# Editing an antibody Fv against ferrous iron transport protein A

Target, ferrous iron transport protein A from Gemmatimonas: MLTATPVLETPRSLIDIHVGERVAVGAVLFDVVRDHCLSIGIQTGVVMRCECCTSRSVRLRRDDGMQIELDRVYAAFVEVQPLH

Starting Fv, numbered sequentially along each chain: VH: EVQLVESGGVLVKPGGSLKLSCAASGFIFSEAYLSWVRQTPEKRLEWVATIDSREGSPYYTDDVKGRFTVSRDNARNNLFLQMSHLRSEDTGIYYCSRLYRGIFFDFWGRGTTLTVSS VL: DIQMTQSPTSLSVSVGETVTITCRISENNTGFLAWYQQKEGKSPQLLVYALKKLEDGVPSRFSGSGSGTQYSLKINSLQSEDFGNYYCQHFGPNPYTFGGGTKVEIK

The predicted pose of the binder on its target:
Amino acid sequence: MLTATPVLETPRSLIDIHVGERVAVGAVLFDVVRDHCLSIGIQTGVVMRCECCTSRSVRLRRDDGMQIELDRVYAAFVEVQPLH
Amino acid sequence: EVQLVESGGVLVKPGGSLKLSCAASGFIFSEAYLSWVRQTPEKRLEWVATIDSREGSPYYTDDVKGRFTVSRDNARNNLFLQMSHLRSEDTGIYYCSRLYRGIFFDFWGRGTTLTVSS
Amino acid sequence: DIQMTQSPTSLSVSVGETVTITCRISENNTGFLAWYQQKEGKSPQLLVYALKKLEDGVPSRFSGSGSGTQYSLKINSLQSEDFGNYYCQHFGPNPYTFGGGTKVEIK
């Protein structure tokens, strides 16, 4: 029996996390996104919790207590890995 | 292959109501960000509404808030736009579109035409 | 609201000419623009996203550029299948804003 090959999914990003969810930053796509994120404390391996999401931005909190507001246009290209 | 097929556009009088549908295939619908975008008779493109990759997180352009409701049926791969209190300014071609990472409209349906006229 | 001014409104050109379409944005908070092509009687199609990235199947004669408040789509050596309407799109406060469009038609 022929089955349809599953369409490849876009990896989860910071726009896909739920409020209260704690994640680690994985790949950050595009140099302009990576440079911006680095300037505000986001890079591969950083652990953050989602506090709030709007149609424009996500609000994140690092484990050290630093709060970050990140526009969705950047957040969409910050891939994440799950934690506990 | 990705397919998006809109339906339900007709002639409606001002103040009327109408529900548009979009049947989707060729991708994992339940995980997609989906939008309605309309094209006016003057050929301007106007974003109308977006629903995120999970039910219950819709966004709307200001002039349709309170009049339009976007929804999705993940079991049947359908996107809907429920419209009420229609105005002549709502006249246009309504496209169902998929969003790459919620930002860019990477696939568009063929459109369905709504005319709001006395 | 974000205002986008797309110019020119129309172009009359011949095959083989180079075309530049410009989009100016009232707010400078992202550099990620997209460009869409709409051929007569068809729906829009994504050409360029994330400023410079070509969608799969889009010929290399198309290119996006810009920074700040001004962005351009360039069509090198325009082909007969390139006639149609072009739209820029920005993600920002509203959050999706389209330019007014540019009609590219045969001279």

All structures and binding effects described here were computed, and none was measured.

## 1. Heavy-chain Tyr100His

Tyr100His in CDR-H3 ranked far lower than the starting design, which remained the template. Tyr100 had packed against target Phe77, whereas the histidine variant had no reliable pose. A smaller, more polar ring may have suited this hydrophobic spot poorly.

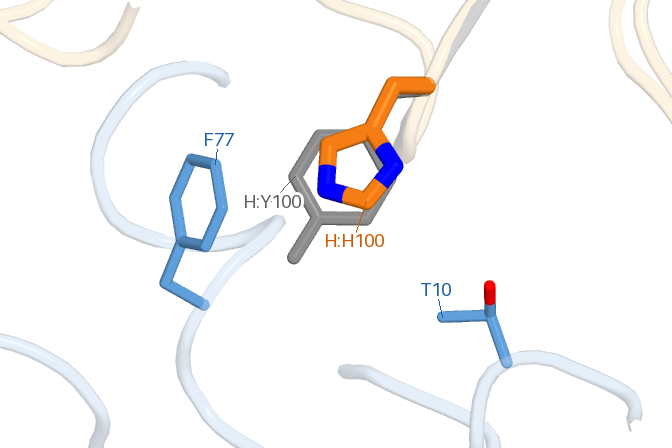
Heavy-chain Tyr100His overlaid on the template's pose, with the old side chain gray, the new one orange, and target Thr10 and Phe77 blue. Throughout, dashed lines are the polar contacts of just the one model drawn; the text follows the consensus of the predictions, so the two can differ.

## 2. Heavy-chain Arg54Asp/Ile103Val

Arg54Asp/Ile103Val was predicted to diminish binding and was dropped. In CDR-H2, Arg54 had hydrogen-bonded to target His18 and the Asp16 backbone, while aspartate only grazed His18. In CDR-H3, Ile103 had packed on target Val73 and Ala76, while the shorter valine just brushed Ala76. Either loss could have contributed.

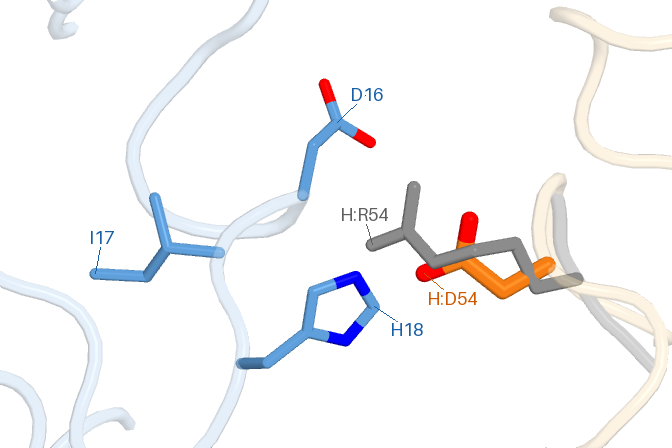
Heavy-chain Arg54Asp near target Asp16, Ile17 and His18.

## 3. Heavy-chain Arg101Met

Arg101Met in CDR-H3 was expected to reduce affinity sharply and was not kept. Arg101 had packed on target Thr10, Ala76 and Phe77, hydrogen-bonded to the Ala76 backbone and formed a salt bridge with Glu79. Methionine cannot supply those polar bonds, which probably explains why no dependable pose emerged.

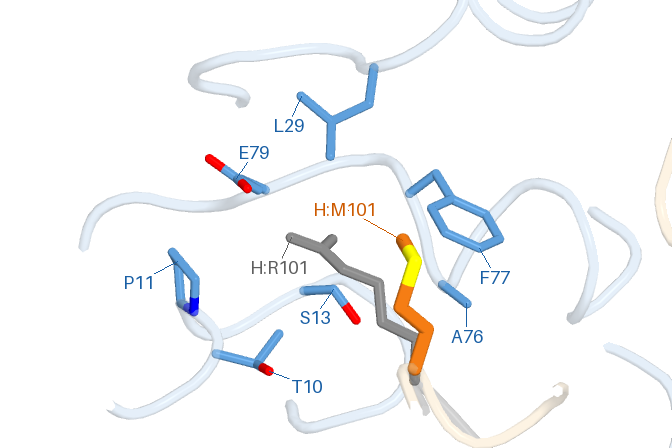
Heavy-chain Arg101Met overlaid on the template's pose, near target Thr10, Ala76, Phe77 and Glu79.

## 4. Heavy-chain Tyr33Phe

Tyr33Phe in CDR-H1 ranked higher and became the template. Tyr33 had packed on target Ile15 and hydrogen-bonded to its backbone and to Asp16. Phenylalanine kept only the packing. Heavy-chain Arg54 also settled against Ile15, giving up its earlier hydrogen bonds, and heavy-chain Tyr100 eased away from target Phe77. The hydroxyl's bonds may not have repaid the cost of burying it, although the contacts alone did not explain the gain.

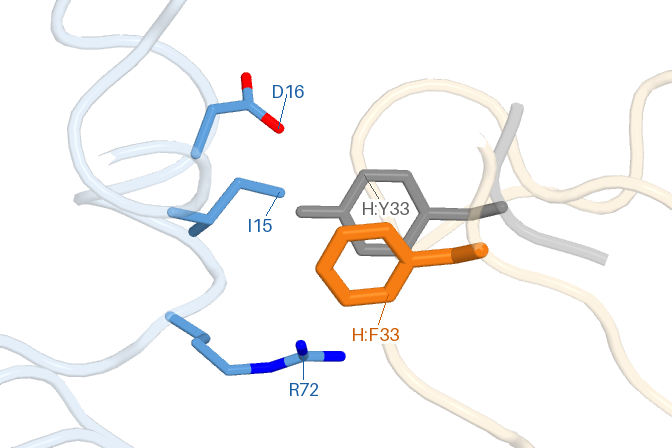
Heavy-chain Tyr33Phe near target Ile15, Asp16 and Arg72.

## 5. Light-chain Gly92Asn

A steep drop in binding was predicted for Gly92Asn in CDR-L3, so the template stood. Gly92 had only skimmed target Arg56, too little contact to explain the variant's uncertain pose. The loop may have needed glycine's small size or backbone freedom.

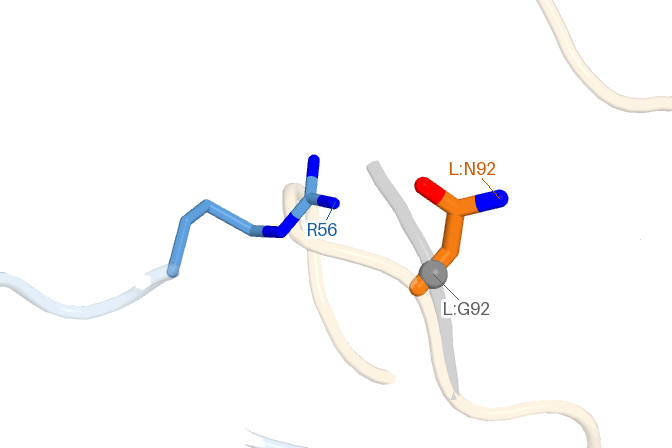
Light-chain Gly92Asn overlaid on the template's pose, near target Arg56.

## 6. Heavy-chain Phe33Tyr/light-chain Tyr96Trp

Phe33Tyr/Tyr96Trp ranked far lower and was discarded. In the template, Phe33 packed on target Ile15, and Tyr96 in CDR-L3 hydrogen-bonded to target Arg72. The candidate could not be placed with confidence. Because the starting design had held a pose with Tyr33, suspicion fell on Trp96, which is bulkier and lacks the hydroxyl.

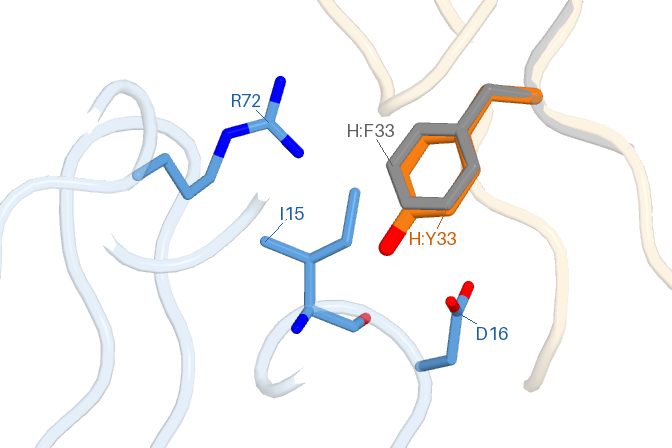
Heavy-chain Phe33Tyr overlaid on the template's pose, near target Ile15, Asp16 and Arg72.

## 7. Light-chain Phe32Tyr/Pro95Gln

Phe32Tyr/Pro95Gln was predicted to diminish binding greatly, leaving the template unchanged. Phe32 in CDR-L1 had rested on target Phe30, Val32, Val33 and Phe77, while Pro95 in CDR-L3 had no lasting target contact. The variant's pose was unresolved. A hydroxyl on that hydrophobic patch, or a loop loosened by losing proline, could have been responsible.

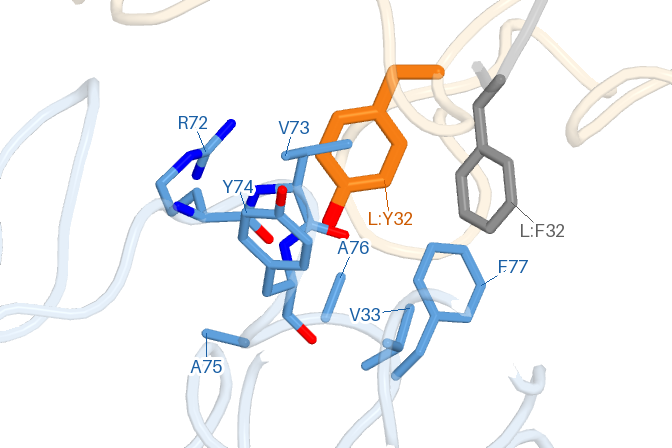
Light-chain Phe32Tyr overlaid on the template's pose, near target Val33, Val73 and Phe77.

## 8. Heavy-chain Arg54Asp/light-chain Tyr96Phe

Expected affinity fell heavily with Arg54Asp/Tyr96Phe, and neither edit was retained. In this template, Arg54 hydrogen-bonded to the backbone of target Ile15 and Ile17 and packed on Ile15, Asp16, His18 and Cys53. Aspartate cannot donate such bonds, and Phe96 lacked the hydroxyl that had engaged target Arg72. No convincing pose formed, and the two effects could not be separated.

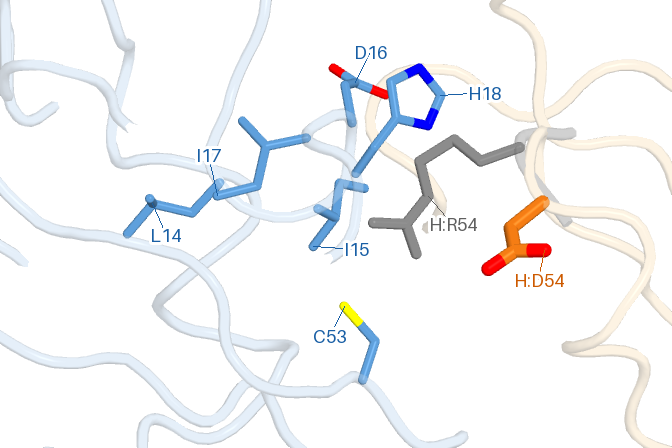
Heavy-chain Arg54Asp near target Ile15, Asp16, Ile17, His18 and Cys53.

## 9. Heavy-chain Ile28Met/light-chain Tyr96Asp

Ile28Met/Tyr96Asp ranked well below the template and was set aside. Ile28 in CDR-H1 had packed on target Glu9 and Tyr96 had bonded to target Arg72, but neither replacement held a steady contact. Despite its complementary charge, Asp96 was perhaps too short to reach Arg72. Heavy-chain Tyr59 also lost its bond to Arg72, and heavy-chain Ile103 slipped off target Val73.

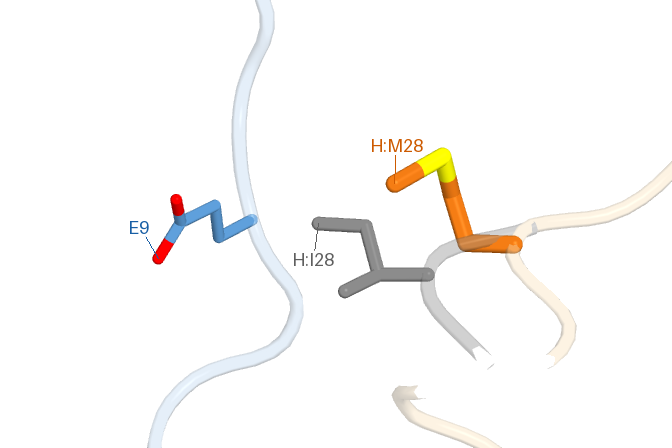
Heavy-chain Ile28Met near target Glu9.

## 10. Heavy-chain Ile28Phe/light-chain Phe32Leu

Ile28Phe/Phe32Leu was expected to reduce affinity substantially and was not carried forward. Phe28 gave up the packing on target Glu9 and merely brushed Val7 and Leu8. Leu32 packed only on target Val73, leaving the Phe30, Val32, Val33 and Phe77 patch that phenylalanine had covered. Leucine may have lacked the reach, though neither edit was tested alone.

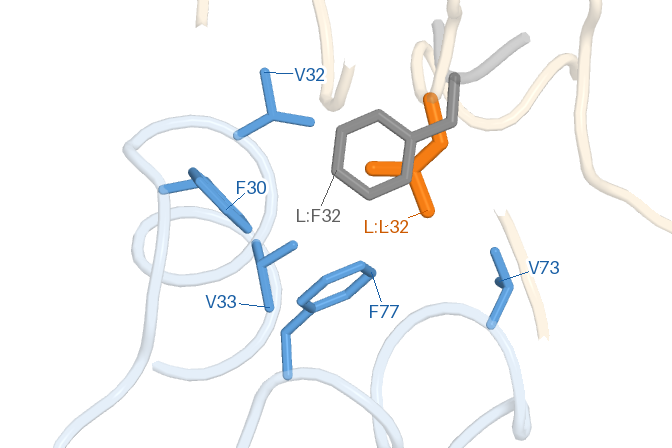
Light-chain Phe32Leu near target Phe30, Val32, Val33, Val73 and Phe77.

## 11. Light-chain Phe91Met

With Phe91Met in CDR-L3, the candidate ranked far lower and the template held. Phe91 had packed on target Arg72 and Val73, whereas methionine scarcely met Arg72. New packing of light-chain Phe32 on Val73 did not compensate. A broad, rigid ring seemed to fit here better than a flexible chain.

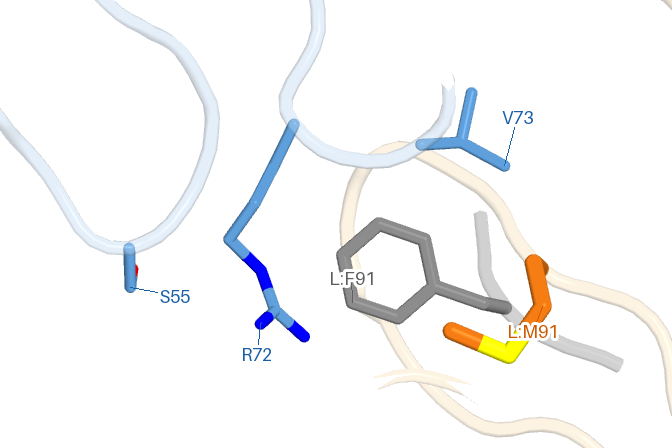
Light-chain Phe91Met near target Ser55, Arg72 and Val73.

## 12. Heavy-chain Ile103Asp

Ile103Asp was predicted to diminish binding severely and was rejected. Isoleucine had lain against target Val73 and Ala76, and the aspartate variant had no trustworthy pose. Burying a charge against these nonpolar helical residues was probably costly.

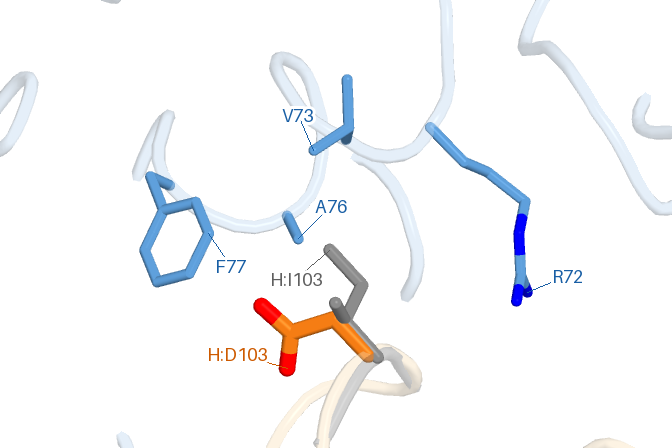
Heavy-chain Ile103Asp overlaid on the template's pose, near target Arg72, Val73, Ala76 and Phe77.

## 13. Heavy-chain Arg54Asp

Arg54Asp alone ranked far lower, so the template kept arginine. The backbone bonds to target Ile15 and Ile17 and the surrounding packing gave way to a faint touch on His18. Aspartate's short reach and the like charge of target Asp16 were plausible causes. This edit alone could therefore have accounted for much of the decline in candidate 8.

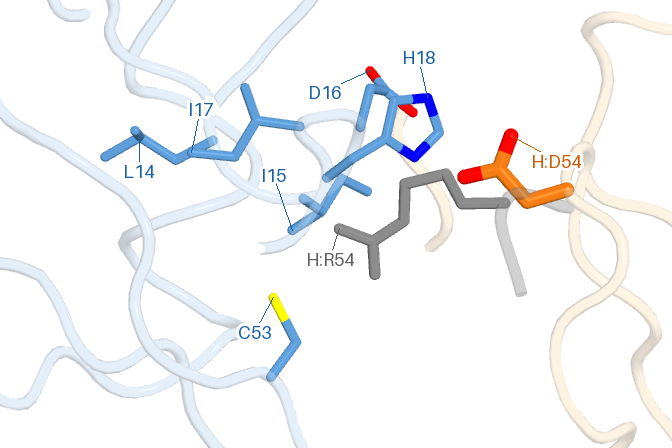
Heavy-chain Arg54Asp near target Ile15, Asp16, Ile17, His18 and Cys53.

## 14. Heavy-chain Tyr100Ala

A large loss of affinity was expected for Tyr100Ala, which was not adopted. Tyr100 only lightly touched target Thr10 and Phe77 in this template, yet alanine left the pose undetermined. Together with the histidine result, this suggested that tyrosine also helped to shape CDR-H3.

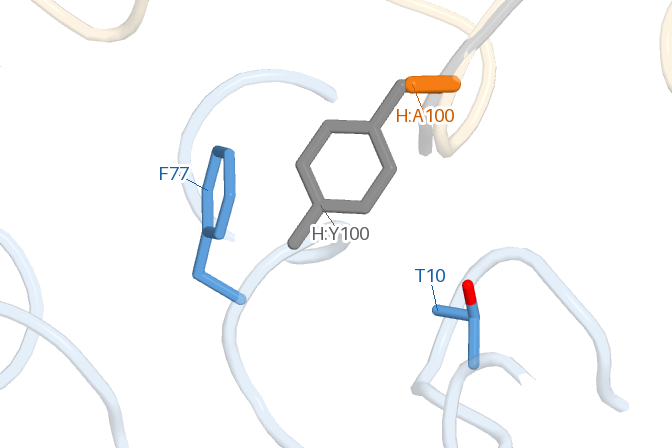
Heavy-chain Tyr100Ala overlaid on the template's pose, near target Thr10 and Phe77.

## 15. Light-chain Phe32Met/Pro93Glu

Phe32Met/Pro93Glu was predicted to boost binding and became the template. Met32 kept the packing on target Val32, Val33 and Phe77 and traded Phe30 for Val73, while light-chain Tyr49 took up Phe30. In CDR-L3, Pro93 had only grazed target Arg56, but Glu93 packed against it and formed a salt bridge.

Heavy-chain Tyr100 regained its packing on target Phe77, and light-chain Thr30 gained a backbone hydrogen bond with target Tyr74. Heavy-chain Arg54 lost its packing on target Ile15, and heavy-chain Tyr59 released target Ser55 and Arg72. Both the adaptable hydrophobic chain and the charge pair may have helped, but neither was isolated.

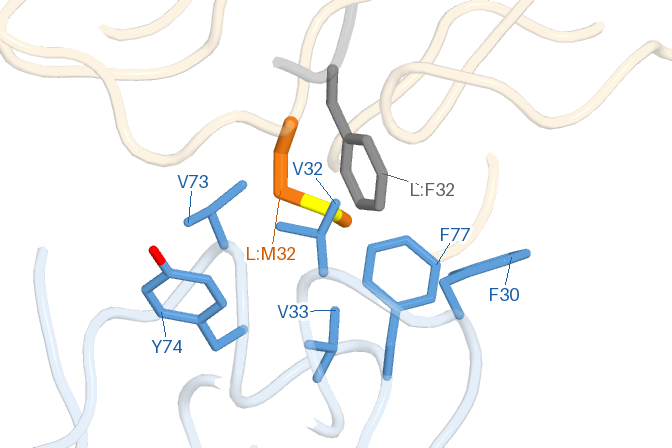
Light-chain Phe32Met near target Phe30, Val32, Val33, Val73 and Phe77.

## What the predictions favored

The best design carried heavy-chain Tyr33Phe and light-chain Phe32Met/Pro93Glu. It ranked far higher than the start, with a moderately confident predicted interface.

Final Fv: VH: EVQLVESGGVLVKPGGSLKLSCAASGFIFSEAFLSWVRQTPEKRLEWVATIDSREGSPYYTDDVKGRFTVSRDNARNNLFLQMSHLRSEDTGIYYCSRLYRGIFFDFWGRGTTLTVSS VL: DIQMTQSPTSLSVSVGETVTITCRISENNTGMLAWYQQKEGKSPQLLVYALKKLEDGVPSRFSGSGSGTQYSLKINSLQSEDFGNYYCQHFGENPYTFGGGTKVEIK

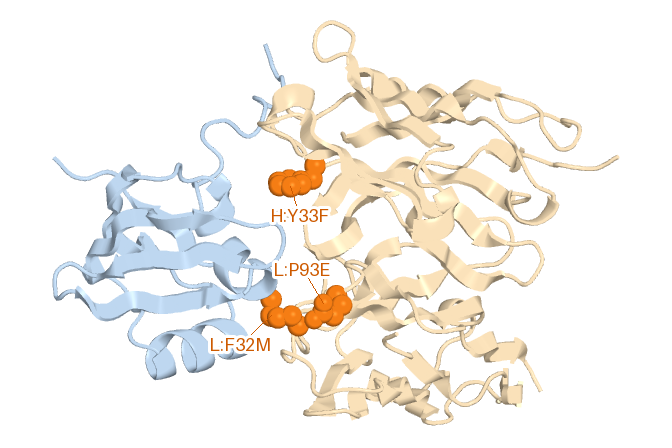
The final complex, with the target pale blue, the binder pale orange and side chains that differ from the start as orange spheres.

The predictions favored nonpolar cover over target Phe30, Val32, Val33, Val73, Ala76 and Phe77. This came chiefly from heavy-chain Tyr100, Ile103 and Phe104 and light-chain Met32, Tyr49 and Phe91. Against target Ile15, phenylalanine was preferred to tyrosine at heavy-chain position 33.

Around that core, complementary charges paired heavy-chain Arg101 with target Glu79, heavy-chain Asp52 with target Arg72, and light-chain Glu93 with target Arg56.

The predictions argued against aspartate at heavy-chain 54 or 103, losing the arginine at heavy-chain 101, shrinking heavy-chain Tyr100, and replacing light-chain Phe91 with methionine or Gly92 with asparagine. Every candidate that altered light-chain Tyr96 also ranked far lower, although each carried a second edit.